The target is an AcrR family transcriptional regulator from Actinoplanes: MAGTGAEDVREAVVRAAIPLLGEFDTLTTARIAGAARVDEAELLAVFADKEAVLRACVTAVTARVAAAMDVDGAVRELESVSVAQPLVARLVEVLGILDDYYRRVRADLGAFEREVITGTVEVPDGSLPSRQDLRVISDLVEVRQAVTRLLEPEAARLRLPAEALAEAFLSLSRVGSRTPAEDREPVPAAQVVDLFLHGALAQSGGDGVHSG

The starting design is a 93-residue minibinder: SHMRPKERREQRFLDFMGLALVLGAKLNAEEIEQEAADGKSTNAEAAAEAAKELREIADDLAEKVKKNEVKAEDLIMTVSKVKAVLKKYADAQ

Modelled complex:
Amino acid sequence: MAGTGAEDVREAVVRAAIPLLGEFDTLTTARIAGAARVDEAELLAVFADKEAVLRACVTAVTARVAAAMDVDGAVRELESVSVAQPLVARLVEVLGILDDYYRRVRADLGAFEREVITGTVEVPDGSLPSRQDLRVISDLVEVRQAVTRLLEPEAARLRLPAEALAEAFLSLSRVGSRTPAEDREPVPAAQVVDLFLHGALAQSGGDGVHSG
Amino acid sequence: SHMRPKERREQRFLDFMGLALVLGAKLNAEEIEQEAADGKSTNAEAAAEAAKELREIADDLAEKVKKNEVKAEDLIMTVSKVKAVLKKYADAQ
Repeated sequence: MAGTGAEDVREAVVRAAIPLLGEFDTLTTARIAGAARVDEAELLAVFADKEAVLRACVTAVTARVAAAMDVDGAVRELESVSVAQPLVARLVEVLGILDDYYRRVRADLGAFEREVITGTVEVPDGSLPSRQDLRVISDLVEVRQAVTRLLEPEAARLRLPAEALAEAFLSLSRVGSRTPAEDREPVPAAQVVDLFLHGALAQSGGDGVHSG
Repeated sequence: SHMRPKERREQRFLDFMGLALVLGAKLNAEEIEQEAADGKSTNAEAAAEAAKELREIADDLAEKVKKNEVKAEDLIMTVSKVKAVLKKYADAQ
């Protein structure tokens, strides 16, 4: 009984205080307790002072943001793309993995925004990040290296080194995965890959891979 | 700045997330420094370096928070940088 009550109070306090983090300098334990609908004495039984509340709130928020923004899952998926399949299929799969990452981040942050802003599950439309460009992950070394691996088996056919072409592909992919919040449609993955390969592959008839 | 109301709400939430990451990196740095001061770190030089790097990452993001200019890319890059520092520190223990 007693331990269950303290855990409920801790959760209520953290949940109520998270939206107030920007006002922390002027915040009091009495105000936090009021927002959490607990007695100040109950709050102080669980948290020594408002700084303890701050630490708990920051820990909870940073863990949630880090989980939503974490690219490690996407990198593992990119690293798992089979080089046994045709090059076109490899690159189409890369674009799908990146698009899935963008959708997952938007969904996770939208849910979190609803939790933070209302303290409930009911939030108006217009969740974050509706207009933010998440394609910045293509600049990460790990993402570039994963795509480079997918090009390396084709080295004899490539017009530039695999790493340079991976960077070029990831740059081109940004055009094909723009958010549908704009009026324009994204370019289908197959067309992005087709455009890329017409520039990246050497012509038949004995042209070798050109490398620097 | 001439942001629409929806864009202002989105910017406030981005800045809120940025503030939380700033505070989290600073708290991590403080914990690492405290463990080293208590003699609990097996590599005090690595602890000092990790704490310094975490504070630098936090300070860079804090500039964006102050200006209400946090973007999703700032959040993604900060998460990646903090993880890299913490991994490097863990490997040095």

The site is a largely helical, hydrophobic surface. The binder's first helix lies across target Val58, Val61, Val65 and Phe112, while its third helix covers target Met69, Val136 and Leu140. Charged target residues, including Arg55 and Asp72, border this surface. All structures and changes in binding described here come from computation, not measurement.

## Design 1: Phe13→Arg

Phe13, on the binder's first helix, rests against target Phe112, Glu113 and Leu128. Swapping it for arginine is predicted to be deleterious, and the starting design remains the current lead. The variant cannot be placed reliably on the target. A possible charge pair with target Glu113 apparently does not make up for the lost ring.

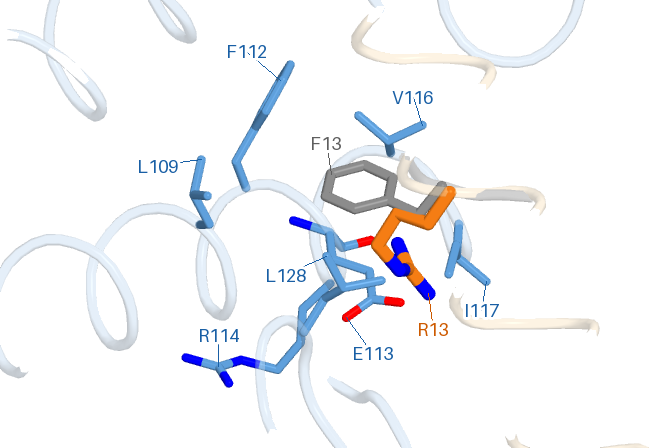
Phe13→Arg laid onto the earlier pose, with the old side chain gray, the new one orange, and target residues including Phe112, Glu113 and Leu128 blue. Each close-up shows one of several predicted models, with close polar atoms joined by dashes; the text follows the consensus of the predictions, so the two can differ.

## Design 2: Ala72→Phe

On the binder's third helix, Ala72 touches target Gln132 and makes a backbone hydrogen bond to it. Phenylalanine here outperforms alanine in silico, and this design becomes the current lead. The ring trades those contacts for target Met69, Val105, Asp133, Leu134 and Val136, probably filling hydrophobic space that a methyl group leaves empty.

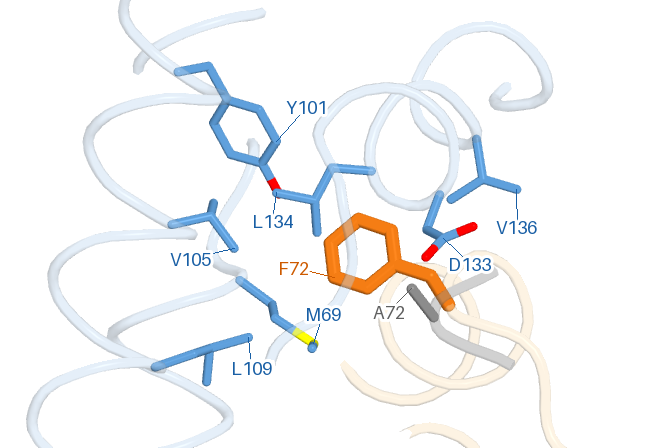
Ala72→Phe among target Met69, Val105, Leu134 and Val136.

## Design 3: Phe13→Leu

In the current lead, binder Phe13 contacts target Phe112, Glu113 and Ile117. Leucine in its place is predicted to weaken binding. It keeps target Phe112 and Glu113 but loses Ile117, suggesting that size and shape matter here as well as hydrophobicity.

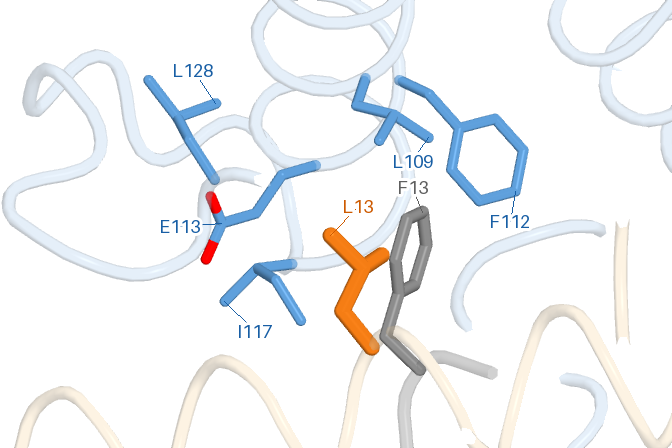
Phe13→Leu beside target Phe112, Glu113 and Ile117.

## Design 4: Glu30→His

Glu30, on the binder's first helix, forms a salt bridge with target Arg55. The swap to histidine is computed to be unfavorable. Histidine makes no lasting target contact, likely because a mostly neutral ring cannot replace the carboxylate's attraction to arginine.

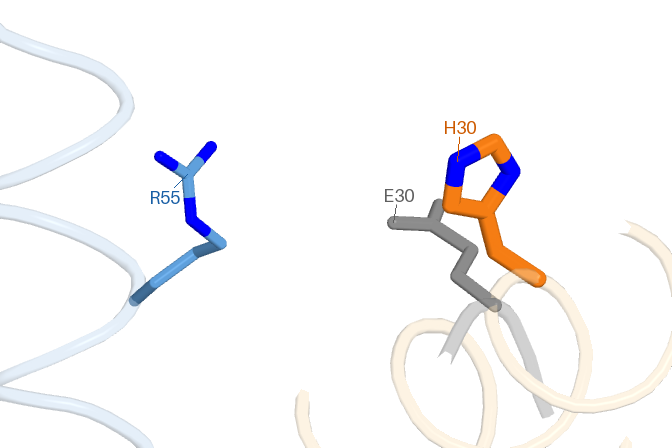
Glu30→His near target Arg55.

## Design 5: Leu27→Arg

One turn earlier, binder Leu27 lies against target Arg55 and Val58. With arginine here, the design underperforms the current lead in silico. The new side chain loses target Val58 and stays beside Arg55, so it probably exchanges hydrophobic packing for repulsion between positive charges.

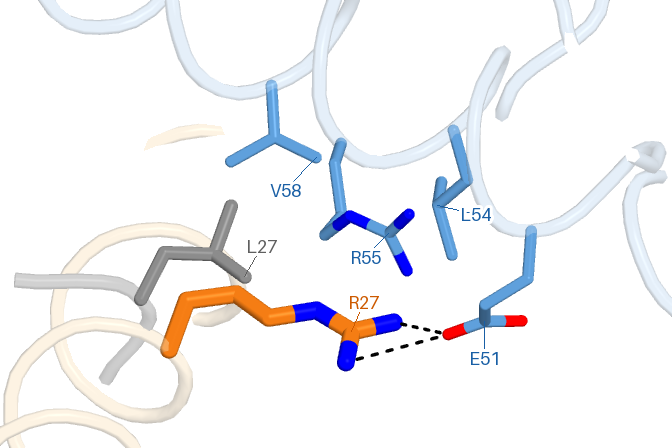
Leu27→Arg with target Leu54, Arg55 and Val58.

## Design 6: Phe13→Asn

Asparagine puts a small amide where binder Phe13 meets target Phe112, Glu113 and Ile117. The swap is predicted to be strongly deleterious. No dependable bound arrangement emerges, plausibly because a short, polar side chain cannot cover this mostly nonpolar patch.

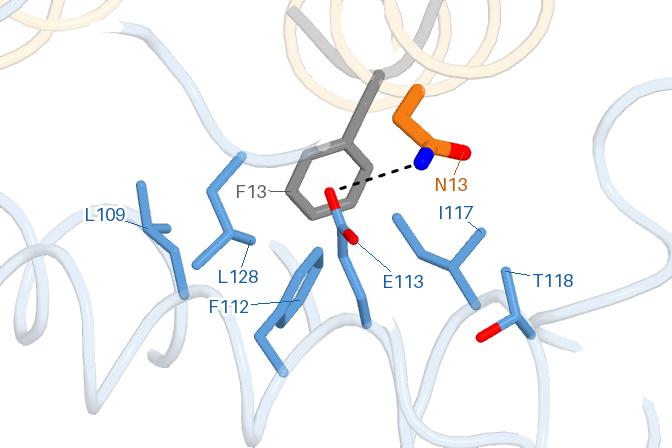
Phe13→Asn with target Phe112, Glu113 and Ile117.

## Design 7: Phe13→His

Histidine offers a different aromatic ring to target Phe112, Glu113 and Ile117, the partners of binder Phe13. Predicted binding weakens sharply. The binder's placement is uncertain, but the result suggests that aromaticity is not enough when the ring is smaller and more polar.

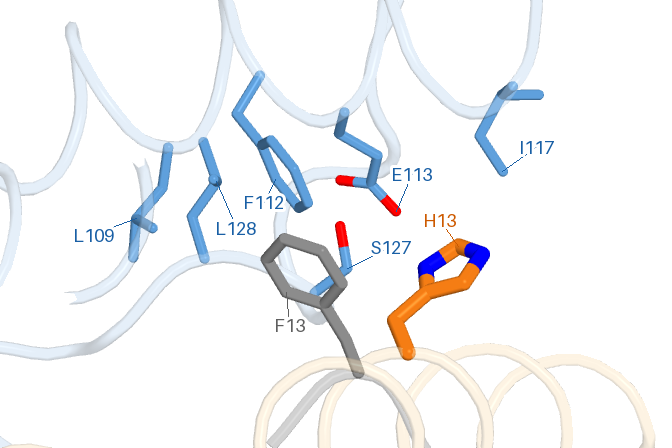
Phe13→His near target Leu109, Phe112, Glu113 and Ile117.

## Design 8: Leu21→Trp

Leu21, midway along the binder's first helix, touches target Val65. Tryptophan here is computed to be highly unfavorable, and the model gives no trustworthy fit to the target. The bulky indole may lack room where the helices meet.

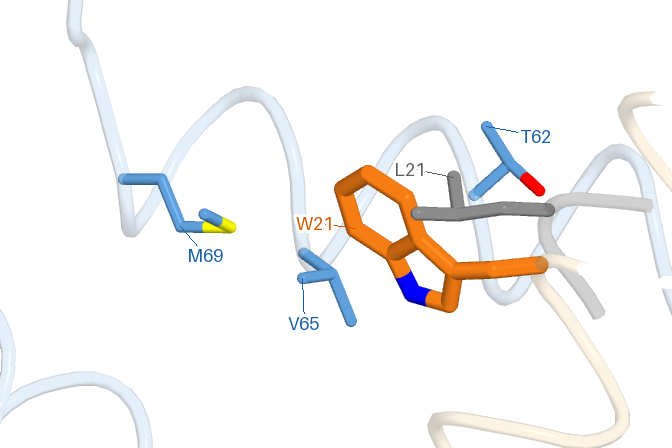
Leu21→Trp opposite target Thr62, Val65 and Met69.

## Design 9: Leu27→Phe

This design puts a ring where binder Leu27 meets target Arg55 and Val58. The swap is predicted to strengthen binding and joins Ala72→Phe in the current lead. Phenylalanine keeps both contacts and reaches target Leu54, so it likely helps by burying more nonpolar surface without adding charge.

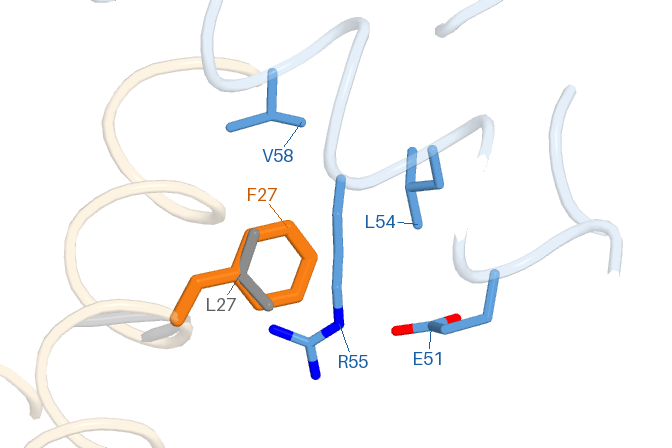
Leu27→Phe beside target Leu54, Arg55 and Val58, with the old binder laid onto the new pose.

## Design 10: Ile32→Lys

Ile32, on the binder's first helix, has no consistent contact with the target. Replacing it with lysine is predicted to be deleterious. Lysine finds no partner either, and although binder Ile76 picks up target Leu134, the contacts do not explain the result.

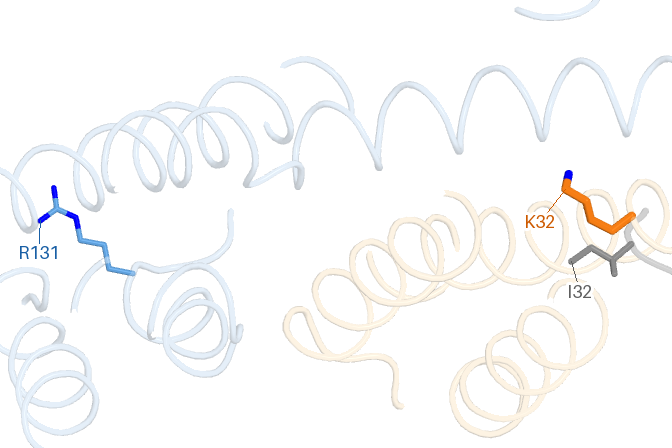
Ile32→Lys with target Arg131.

## Design 11: Phe13→Val + Ala90→Trp

Binder Phe13 now touches target Phe112 and Glu113, while Ala90, on the binder's third helix, makes no stable target contact. The double swap underperforms in silico by a wide margin. Valine contacts target Glu113 and Ile117 but misses Phe112, and tryptophan stays unengaged. Losing the ring at position 13 is the likelier cause given the earlier designs, though the two effects are not separated.

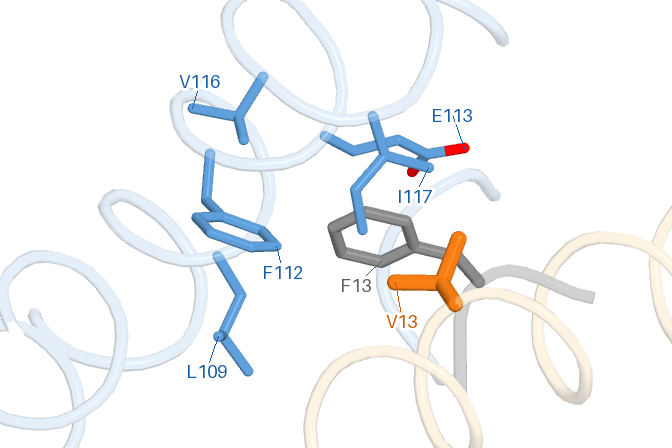
Phe13→Val with target Phe112, Glu113 and Ile117.

## Design 12: Phe13→Asn + Phe27→Ile

Two binder rings change together: Phe13, against target Phe112 and Glu113, and Phe27, against target Leu54, Arg55 and Val58. The pair is predicted to weaken binding greatly. Asparagine hydrogen-bonds to target Glu113 but gives up Phe112, and isoleucine loses target Leu54. The polar contact seems a poor substitute for the lost packing, consistent with Phe13→Asn alone.

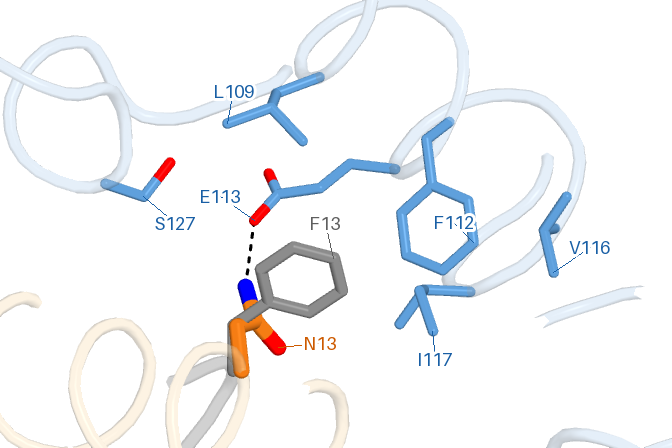
Phe13→Asn beside target Phe112, Glu113 and Val116.

## Design 13: Glu31→Asp + Ser80→Arg

Neither Glu31 on the binder's first helix nor Ser80 on its third has a regular target partner. Together the swaps are computed to be favorable, and both enter the current lead. Aspartate forms a salt bridge with target Arg55, while arginine pairs with target Glu142 and leans on Leu140. These gains presumably outweigh binder Glu30 coming close to the like-charged target Glu51, but neither swap can be credited alone.

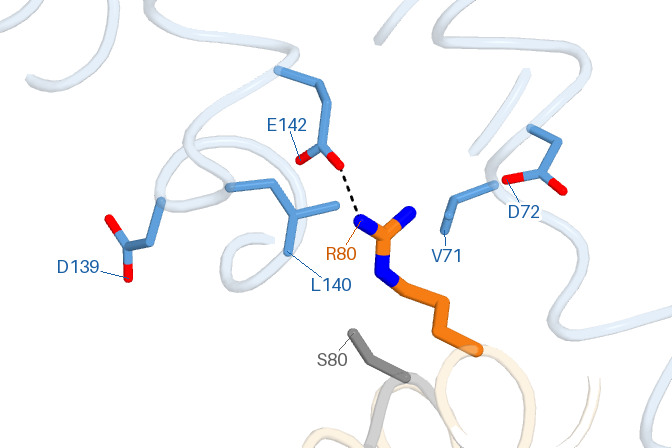
Ser80→Arg with target Asp72, Leu140 and Glu142.

## Design 14: Ile76→Phe

In the current lead, Ile76 on the binder's third helix touches only target Met69. Phenylalanine is predicted to be beneficial and is carried forward. Its ring keeps target Met69 and adds Val71, Val136, Ile137 and Leu140, probably spanning this hydrophobic patch more fully than isoleucine can.

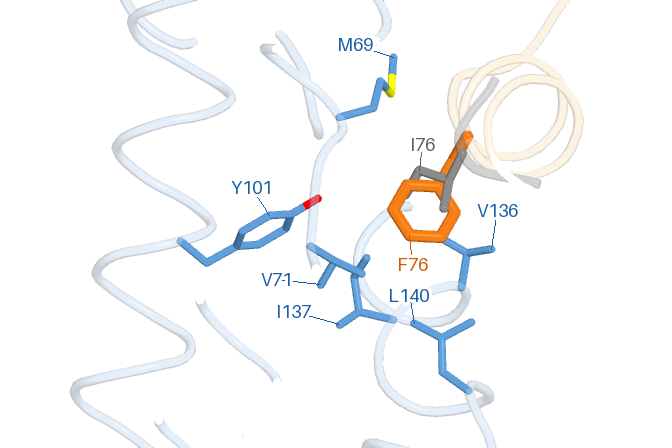
Ile76→Phe among target Met69, Val71, Val136, Ile137 and Leu140.

## Design 15: Glu10→Gln

Glu10, early in the binder's first helix, hydrogen-bonds to target Ser127. The swap to glutamine is predicted to be neutral, so the current lead keeps glutamate. Glutamine preserves the bond and also touches target Leu128, suggesting that the charge matters little here.

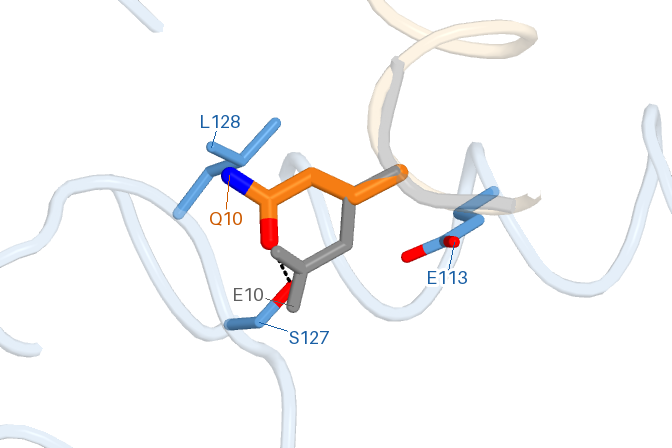
Glu10→Gln near target Ser127 and Leu128.

## What this target wants

The best design overall is Design 14, which is predicted to bind far better than the start. It carries Leu27→Phe + Glu31→Asp + Ala72→Phe + Ile76→Phe + Ser80→Arg.

Its sequence is: SHMRPKERREQRFLDFMGLALVLGAKFNAEDIEQEAADGKSTNAEAAAEAAKELREIADDLAEKVKKNEVKFEDLFMTVRKVKAVLKKYADAQ

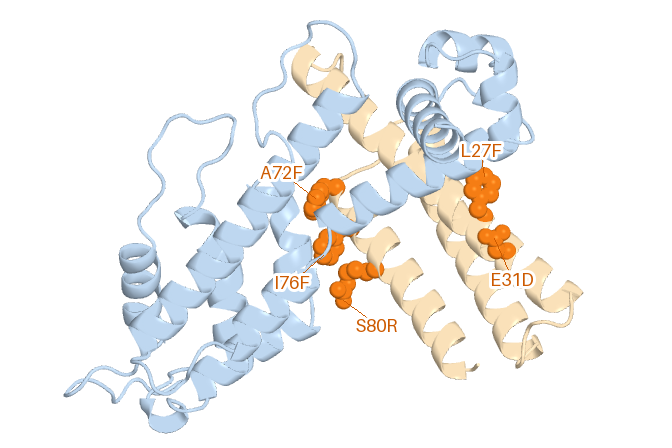
The final complex, with the target pale blue, the binder pale orange, and side chains that differ from the start as orange spheres.

The predictions favor a hydrophobic face with phenylalanine at binder positions 13, 27, 72 and 76. Binder Phe13 covers target Phe112, binder Phe27 reaches target Leu54 and Val58, and the rings at 72 and 76 share the patch around target Met69 and Val136. At the edges, they favor complementary charges: acidic residues at binder positions 30 and 31 facing target Arg55, and arginine at 80 facing target Glu142, although the swaps at 31 and 80 are only tested together.

They argue against smaller or more polar residues at binder position 13, positive charge at 27, histidine at 30 and lysine at 32. Extra bulk appears useful only where there is room for it, and at position 21 the predictions strongly prefer leucine to tryptophan.